# Side-chain requirements of a nanobody interface with ApaG

A surface built largely of β-strands poses a chemical problem for a binder, because nonpolar side chains, hydroxyl groups, charges and exposed backbone lie close together. Covering one group can strip water from a neighbour that then needs a new partner. The bacterial protein ApaG presents such a site, approached here with a nanobody mutated one residue at a time. All structures and changes in binding come from computation, and none has been measured.

Target sequence: MNTSSLGDNIQIHIETAYLNEQSDPEAHRYVFSYHITITNHNSFPVQLISRRWVITDGNEQIQEVMGEGVVGEQPVIQPGESYSYTSGTVLPTEVGSMQGHYAMVSEALGEFIAPIPPFTLALPNALH

Starting nanobody: EVQLVESGGGLVQAGGSLRLSCVASGINAIFLNAAWYRQPPGNERDWVATISLSSTKYADSVKGRFTVSRDNAKNTLYLQMNSLEPEDTATYYCWDDTNGIWGQGTLVTVSS

Co-folded model of the target and the binder:
């Protein structure tokens, strides 16, 4: 199976948290962490090259972040193995969302995109 | 937009110390995951140290001599460099992983 299968073989699991001690609600600064686990279900190694994030806050304002690597690394993920990292973001609102993609490469098939499904950032009791 | 400005570079004798600073400015300025890199003259940019939400990591060549830290009240990332060696000569760059941006660099020259 050709074009759609490469991204489908990269599994992305995401866990988020609100970082109360690093936040300042009176200054409209809400800090969140996200812990991402990337699992390579392909039969060949893949290397993460770059990421693109689209971050939407509770006022529907959009920020875009692009950069090489993640947390200073461009990991090579062997078949059946996982790579995990934790990063974070600041929102001006108690709730928002993130989505995007990783740009990846393999020697077998060249460059491809692994989509990152949308996930929510919210304070534990954000319905006030 | 976030911008990064490094400072604290200069000429120092081997065995000496320097403290580099990287100040982040802008509406979303905060150091969550950040790093220092260096580019020796005529060479590629090398990773030096990373500070994450819960830990720090160092390249083997600098372990025990360099310390990365941050002060988010001042939106500043630091690199304390002790026991400097001529091989530490490079332009040092601050990397803000959260916003995907580099600073402009500060030159460190270590003379023997």
């Amino acid at each position: 199976m050709n074009t759609s299968s490469l991204g489908d073989n990269i599994q992305i699991h995401i866990e988020t948290a609100y970082l109360n001690e690093q936040s300042d609600p009176e200054a409209h600064r809400y800090v969140f962490s996200y812990h991402i686990t990337i699992t390579n279900h392909n039969s060949f190694p893949v290397q993460l090259i770059s990421r693109r994030w689209v971050i939407t806050d509770g006022n529907e304002q959009i920020q875009e972040v692009m950069g090489e690597g993640v947390v200073g690394e461009q990991p090579v993920i062997q078949p059946g193995e996982s790579y995990s990292y934790t990063s974070g973001t600041v929102l001006p609102t108690e709730v928002g969302s993130m989505q995007g993609h990783y740009a990846m490469v393999s020697e077998a098939l060249g460059e491809f995109i692994a989509p990152i499904p949308p996930f929510t950032l919210a304070l534990p009791n954000a319905l006030h | 937009e976030v911008q990064l400005v490094e400072s604290g570079g200069g000429l120092v004798q081997a065995g000496g110390s320097l403290r580099l600073s990287c100040v982040a400015s802008g509406i979303n300025a905060i150091f969550l995951n950040a790093a220092w890199y260096r580019q020796p003259p005529g060479n590629e940019r090398d990773w030096v140290a990373t500070i994450s939400l819960s830990s720090t990591k160092y390249a083997d060549s600098v372990k025990g001599r360099f310390t990365v830290s941050r002060d988010n009240a001042k939106n500043t990332l630091y690199l304390q460099m002790n026991s400097l060696e001529p091989e530490d000569t490079a332009t040092y760059y601050c990397w803000d992983d959260t916003n995907g941006i580099w600073g402009q660099g500060t030159l460190v020259t270590v003379s023997s």

Residues are numbered sequentially along each chain, not by an antibody convention. Each mutant is made from the running best and compared with it.

## Asp97→Gly

Relative to the starting design, Asp97→Gly is predicted to strongly disfavor complex formation. In CDR3, Asp97 forms a salt bridge with target Arg51, hydrogen-bonds to it through the backbone, and both packs against target Val71 and hydrogen-bonds to its backbone. The glycine mutant has no reliable pose, plausibly because the carboxylate anchors the loop. Asp97 stays.

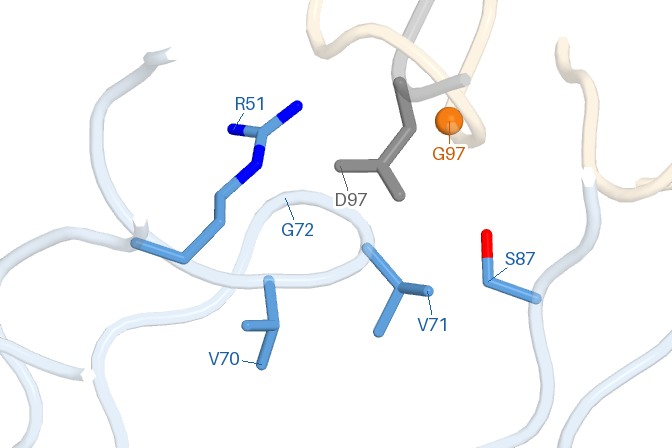
Asp97→Gly near target Arg51, Val71 and Gly72, with the old side chain gray, the new one orange and target residues blue. These views use one predicted model apiece and draw its polar contacts as dashes; the discussion ignores those that don't recur across predictions.

## Leu32→His

Leu32→His weakens predicted binding. Leu32, in CDR1, lies against target Val31, Gly88 and Thr89, whereas the histidine mutant cannot be placed with confidence. A flat, polar imidazole is probably a poor substitute for a branched hydrocarbon on this patch, and leucine is kept.

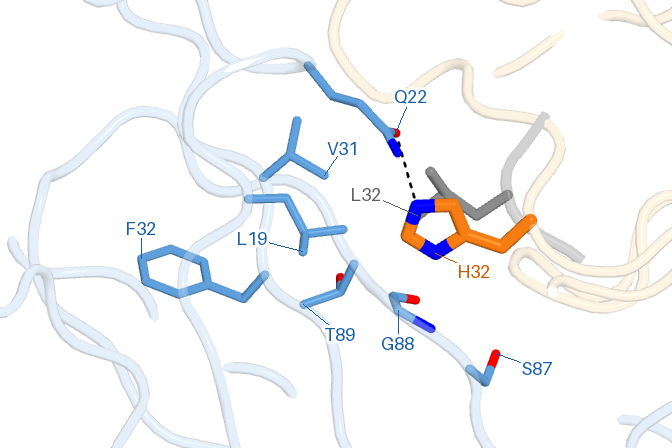
Leu32→His beside target Val31, Gly88 and Thr89.

## Asn33→Val

In terms of predicted binding, Asn33→Val makes the binder superior to the running best. The CDR1 asparagine packs on target Val71 and hydrogen-bonds to target Ser87 and the backbone of Thr86. Valine gives up those bonds and packs on both Val71 and Ser87. The bonds may not repay the cost of dehydrating an amide, a cost that valine avoids. This mutant becomes the running best.

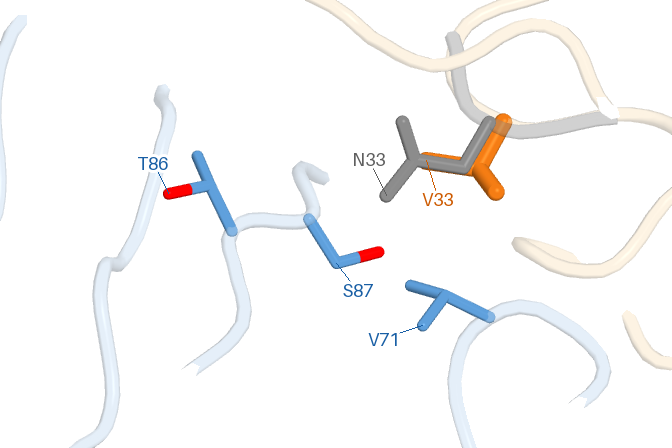
Asn33→Val beside target Val71, Thr86 and Ser87.

## Asn28→Gly

For the Asn28→Gly variant, the interface is expected to bind about as before. Asn28 of CDR1 rests on target Val90, while glycine makes no lasting contact. Elsewhere, binder Asn99 gains a hydrogen bond to target Gln63, and binder Asp97 loses its contacts with target Val71 and Gly72. Either these changes offset one another or they matter little. The mutation is not kept.

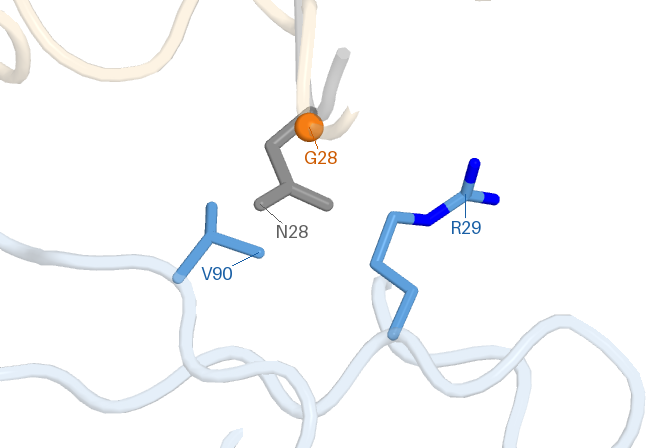
Asn28→Gly near target Arg29 and Val90.

## Leu53→Gln

The Leu53→Gln variant is predicted to bind the target worse. Leu53, in CDR2, packs against target Leu19 and Ser87, but glutamine only grazes Leu19 and Gln22. Binder Ile27 gains a backbone hydrogen bond to target Arg29, and Asp97 loses its bond to the backbone of target Gly72. The loss of leucine-to-leucine packing is a likely cause of the decline, and Leu53 remains.

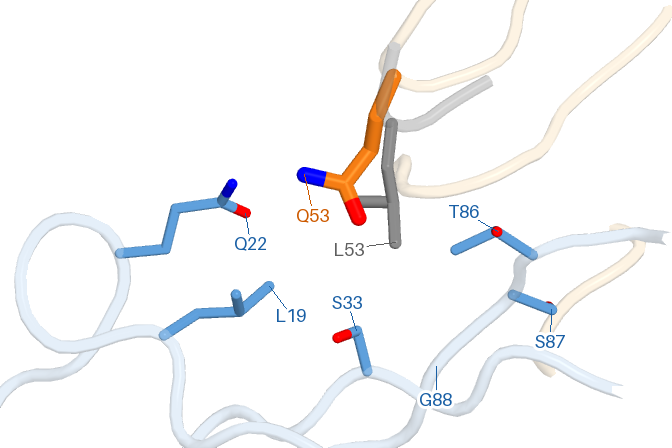
Leu53→Gln near target Leu19, Gln22 and Ser87.

## Ile30→Leu

Relative to the running best, Ile30→Leu seems to leave predicted complex formation essentially unaffected. In CDR1 of the running best, Ile30 only brushes target Gln22, Arg29 and Val90, whereas leucine packs on Val90. The closer contact brings no evident benefit, suggesting that either isomer serves here. Isoleucine is retained.

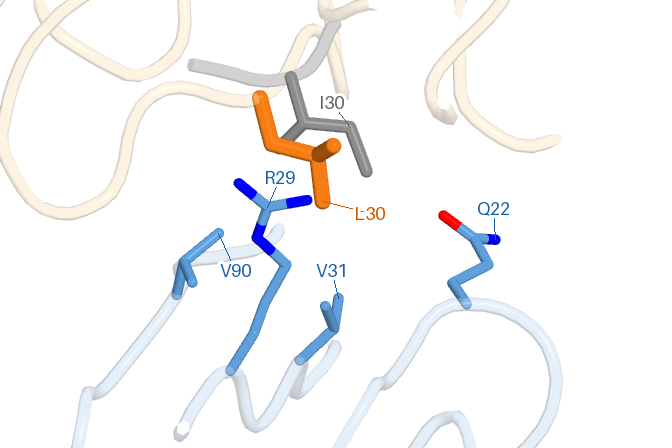
Ile30→Leu near target Gln22, Arg29 and Val90.

## Asp97→Asn

Asp97→Asn greatly weakens modelled binding. In the running best, the aspartate pairs with target Arg51 and hydrogen-bonds to the backbone of target Val71 and Gly72. With asparagine, no dependable pose emerges. The amide keeps nearly the same shape but loses the charge and replaces an acceptor with a donor, which points to the carboxylate itself as the requirement. The mutant is discarded.

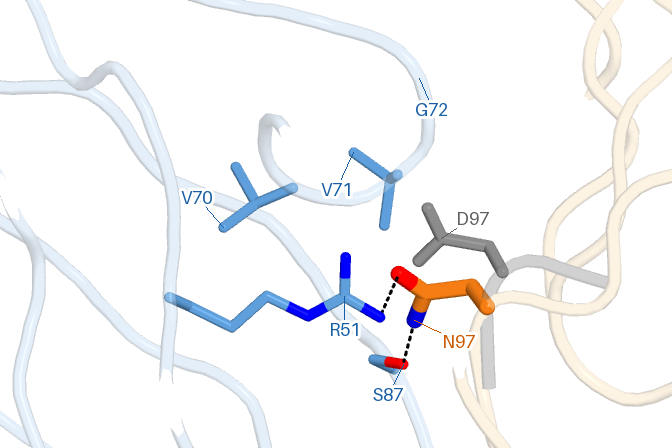
Asp97→Asn near target Arg51, Val71 and Gly72.

## Leu32→Tyr

For binding the target, Leu32→Tyr is expected to make the binder far inferior to the running best. Leucine's packing on target Val31, Gly88 and Thr89 gives way to a complex with no well-defined arrangement. Like histidine, tyrosine brings a rigid ring bearing a polar group, and either shape or polarity could be at fault. Leu32 stays.

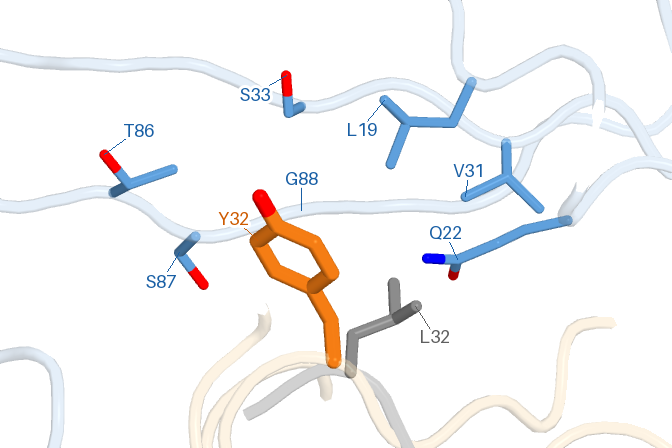
Leu32→Tyr near target Val31, Ser87 and Gly88.

## Leu53→Tyr

For the Leu53→Tyr variant, the computed interface binds worse. Tyrosine does find partners, packing on target Ser33 and Thr86, but it gives up leucine's contacts with target Leu19 and Ser87. Glutamine also fails to pack well on Leu19, so that nonpolar contact appears to be worth more than contact with nearby polar residues. Leucine is kept.

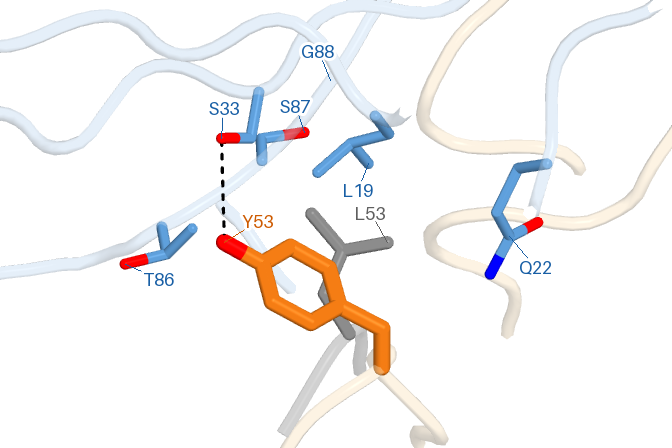
Leu53→Tyr among target Leu19, Ser33, Thr86 and Ser87.

## Val33→Gln

The Val33→Gln variant is expected to bind the target less well. Glutamine still packs on target Val71 but lacks valine's contact with target Ser87, and it forms no hydrogen bond to the target in exchange. As with the original asparagine, an amide seems less suited to this position than a compact hydrocarbon. Val33 remains.

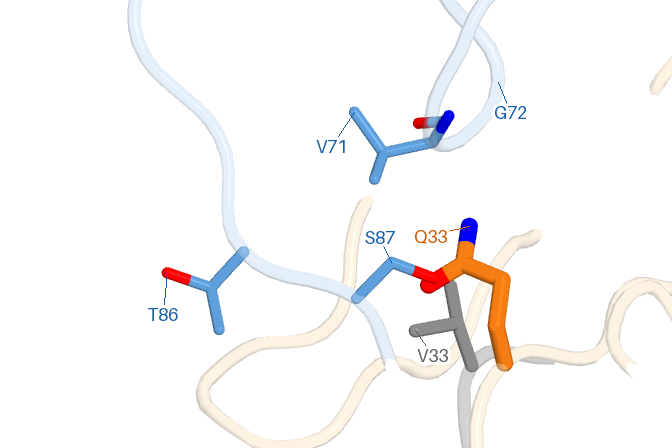
Val33→Gln beside target Val71 and Ser87.

## Trp95→Val

Relative to the running best, Trp95→Val is predicted to leave complex formation much the same. This CDR3 tryptophan only skims target Arg51 and Glu68, and valine has no persistent target contact. Binder Asn99 gains a hydrogen bond to target Gln63, while Asp97 loses its packing on target Val71 and its bond to the Gly72 backbone. Despite its size, the indole apparently adds little to the interface. The mutation is not carried forward.

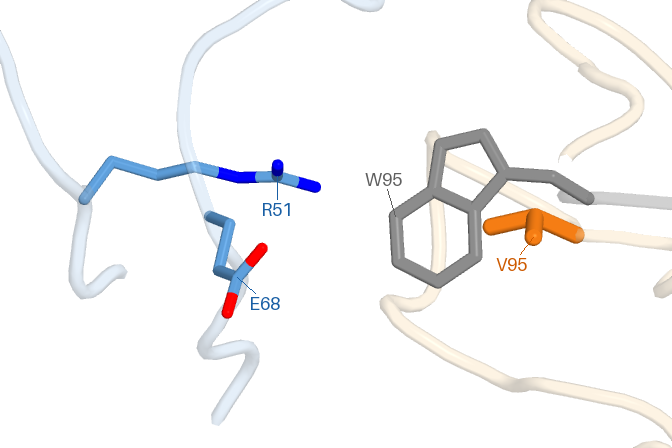
Trp95→Val near target Arg51 and Glu68.

## Asp97→Val

Asp97→Val sharply weakens predicted binding, and the mutant has no trustworthy pose. Valine might in principle pack against target Val71, but it can neither pair with target Arg51 nor accept hydrogen bonds through its side chain. Glycine, asparagine and valine all lack the negative charge, the simplest explanation for their shared outcome. Asp97 is retained.

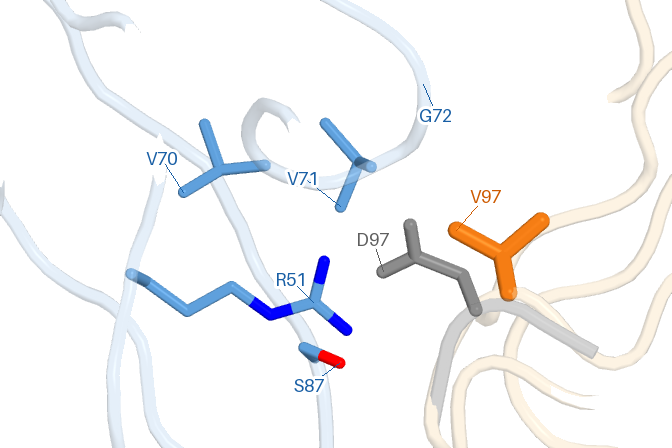
Asp97→Val near target Arg51, Val71 and Gly72.

## Thr98→Ile

In terms of modelled binding, Thr98→Ile presumably leaves the binder on par with the running best. Thr98 of CDR3 lightly touches target Arg51, Val65 and the stretch from Ser87 to Thr89, whereas isoleucine packs on target Gly88. Meanwhile, binder Leu53 loses its packing on target Leu19, and Asp97 loses its packing on target Val71 and its bond to Gly72. The local gain may be cancelled by these losses, and threonine stays.

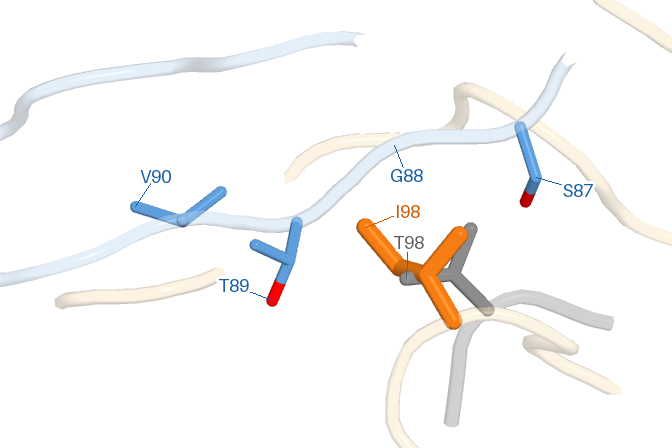
Thr98→Ile beside target Ser87, Gly88 and Thr89.

## Gly100→Glu

For the Gly100→Glu variant, the interface is predicted to bind far worse. Gly100, in CDR3, makes only glancing contact with target Arg51, Val65 and Met66. Although a nearby arginine might seem to invite an acid, the glutamate mutant yields no credible pose. There may be no room for the side chain, or the loop may need a backbone conformation that favors glycine. Gly100 is kept.

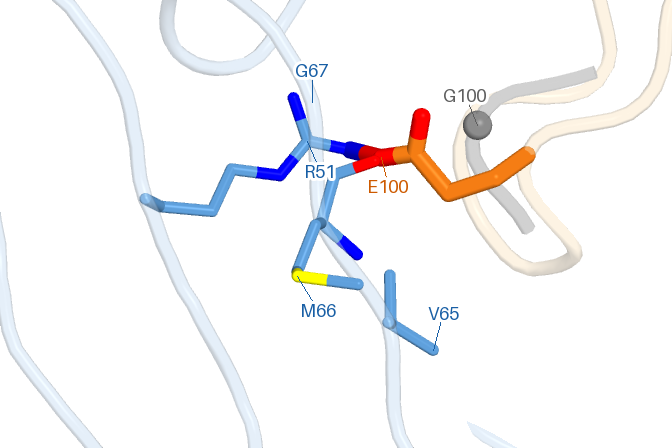
Gly100→Glu near target Arg51, Val65 and Met66.

## Lys57→Asn

The Lys57→Asn variant is computed to bind the target about as well. Lys57 of CDR2 forms a salt bridge with target Glu73. Asparagine makes no sustained contact, although binder Asn99 gains a hydrogen bond to target Gln63. Ion pairs that remain exposed to water often contribute little, which may be the case here. The running best is unchanged.

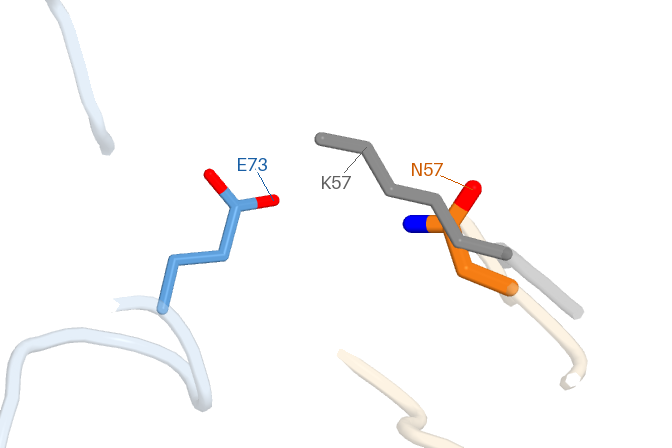
Lys57→Asn near target Glu73.

## Asn99→Arg

Relative to the running best, Asn99→Arg is predicted to favor complex formation. In CDR3, Asn99 grazes target Gln63 and Val65, and arginine just as lightly touches target Val65 and Val90, so the local contacts do not explain the gain. In CDR1, however, Asn28 gains a hydrogen bond to the backbone of target His28 and packs on target Arg29, while Leu32 adds packing on Val90. Binder Asp97 loses its bond to target Gly72. Arginine may act indirectly, by changing how CDR1 settles on the target. This mutant becomes the running best.

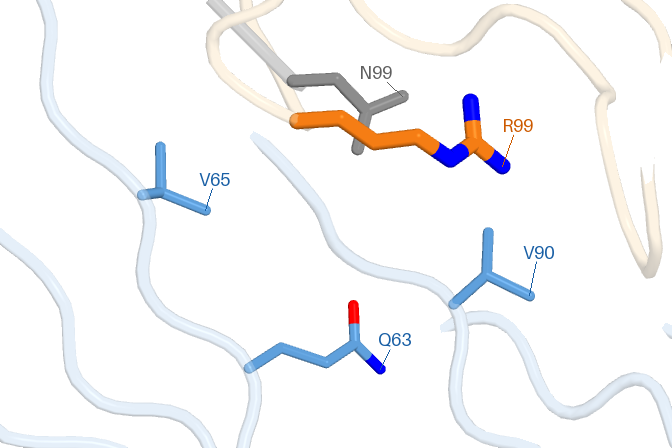
Asn99→Arg near target Gln63, Val65 and Val90.

## Leu32→His, revisited

With Val33 and Arg99 now in place, Leu32→His severely weakens predicted binding. Leucine here packs on target Val90 as well as Val31, Gly88 and Thr89, and the histidine mutant again lacks a reliable pose. The penalty is larger than in the starting design, perhaps because there is more packing to lose. Leu32 stays.

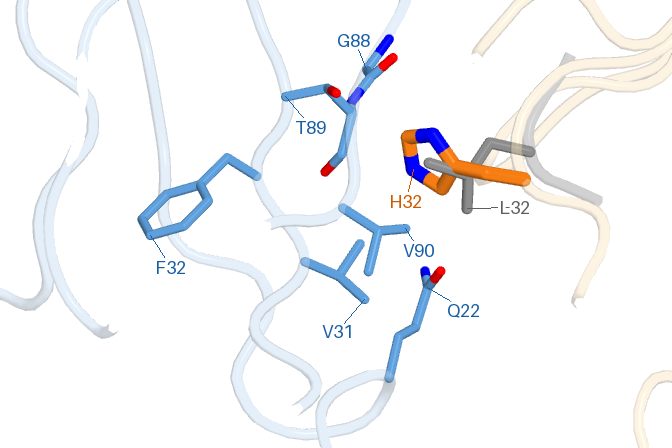
Leu32→His beside target Val31, Gly88, Thr89 and Val90.

## Val33→Tyr

In terms of expected binding, Val33→Tyr makes the binder inferior to the running best. Tyrosine packs on target Val71 and adds a hydrogen bond to its backbone, but loses valine's packing on target Ser87. Of the residues tried here, only valine packs on both, which may matter more than any hydrogen bond. Valine is retained.

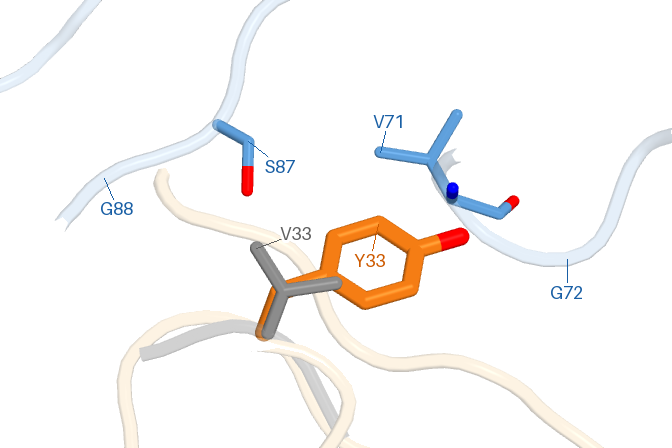
Val33→Tyr beside target Val71, Gly72 and Ser87.

## The final design

The best design overall carries Asn33→Val and Asn99→Arg. It is predicted to bind far better than the starting nanobody, and its interface is modelled with confidence.

Final nanobody: EVQLVESGGGLVQAGGSLRLSCVASGINAIFLVAAWYRQPPGNERDWVATISLSSTKYADSVKGRFTVSRDNAKNTLYLQMNSLEPEDTATYYCWDDTRGIWGQGTLVTVSS

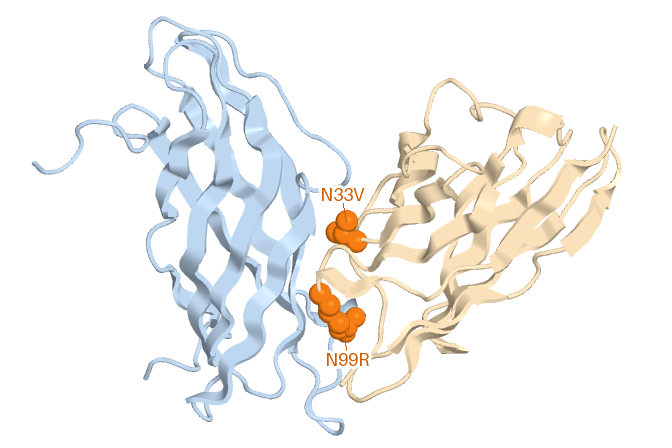
The final complex, with the target pale blue, the binder pale orange and the side chains that differ from the start shown as orange spheres.

## What ApaG asks of a binder

The predictions favor a charged anchor combined with aliphatic packing. The anchor is binder Asp97, paired with target Arg51, and none of the neutral replacements tried can stand in for it. The packing comes from binder Leu32 on target Val31 and Gly88 to Val90, binder Val33 on target Val71 and Ser87, and binder Leu53 on target Leu19 and Ser87. Arginine is preferred to asparagine at binder position 99, apparently for indirect reasons.

Binder positions 28, 30, 57, 95 and 98 each tolerate the one substitution tried, even where it removes the salt bridge to target Glu73. The predictions argue against removing the charge at binder position 97, introducing glutamate in place of Gly100, or placing aromatic or polar side chains at positions 32, 33 and 53, where branched hydrocarbons fare best.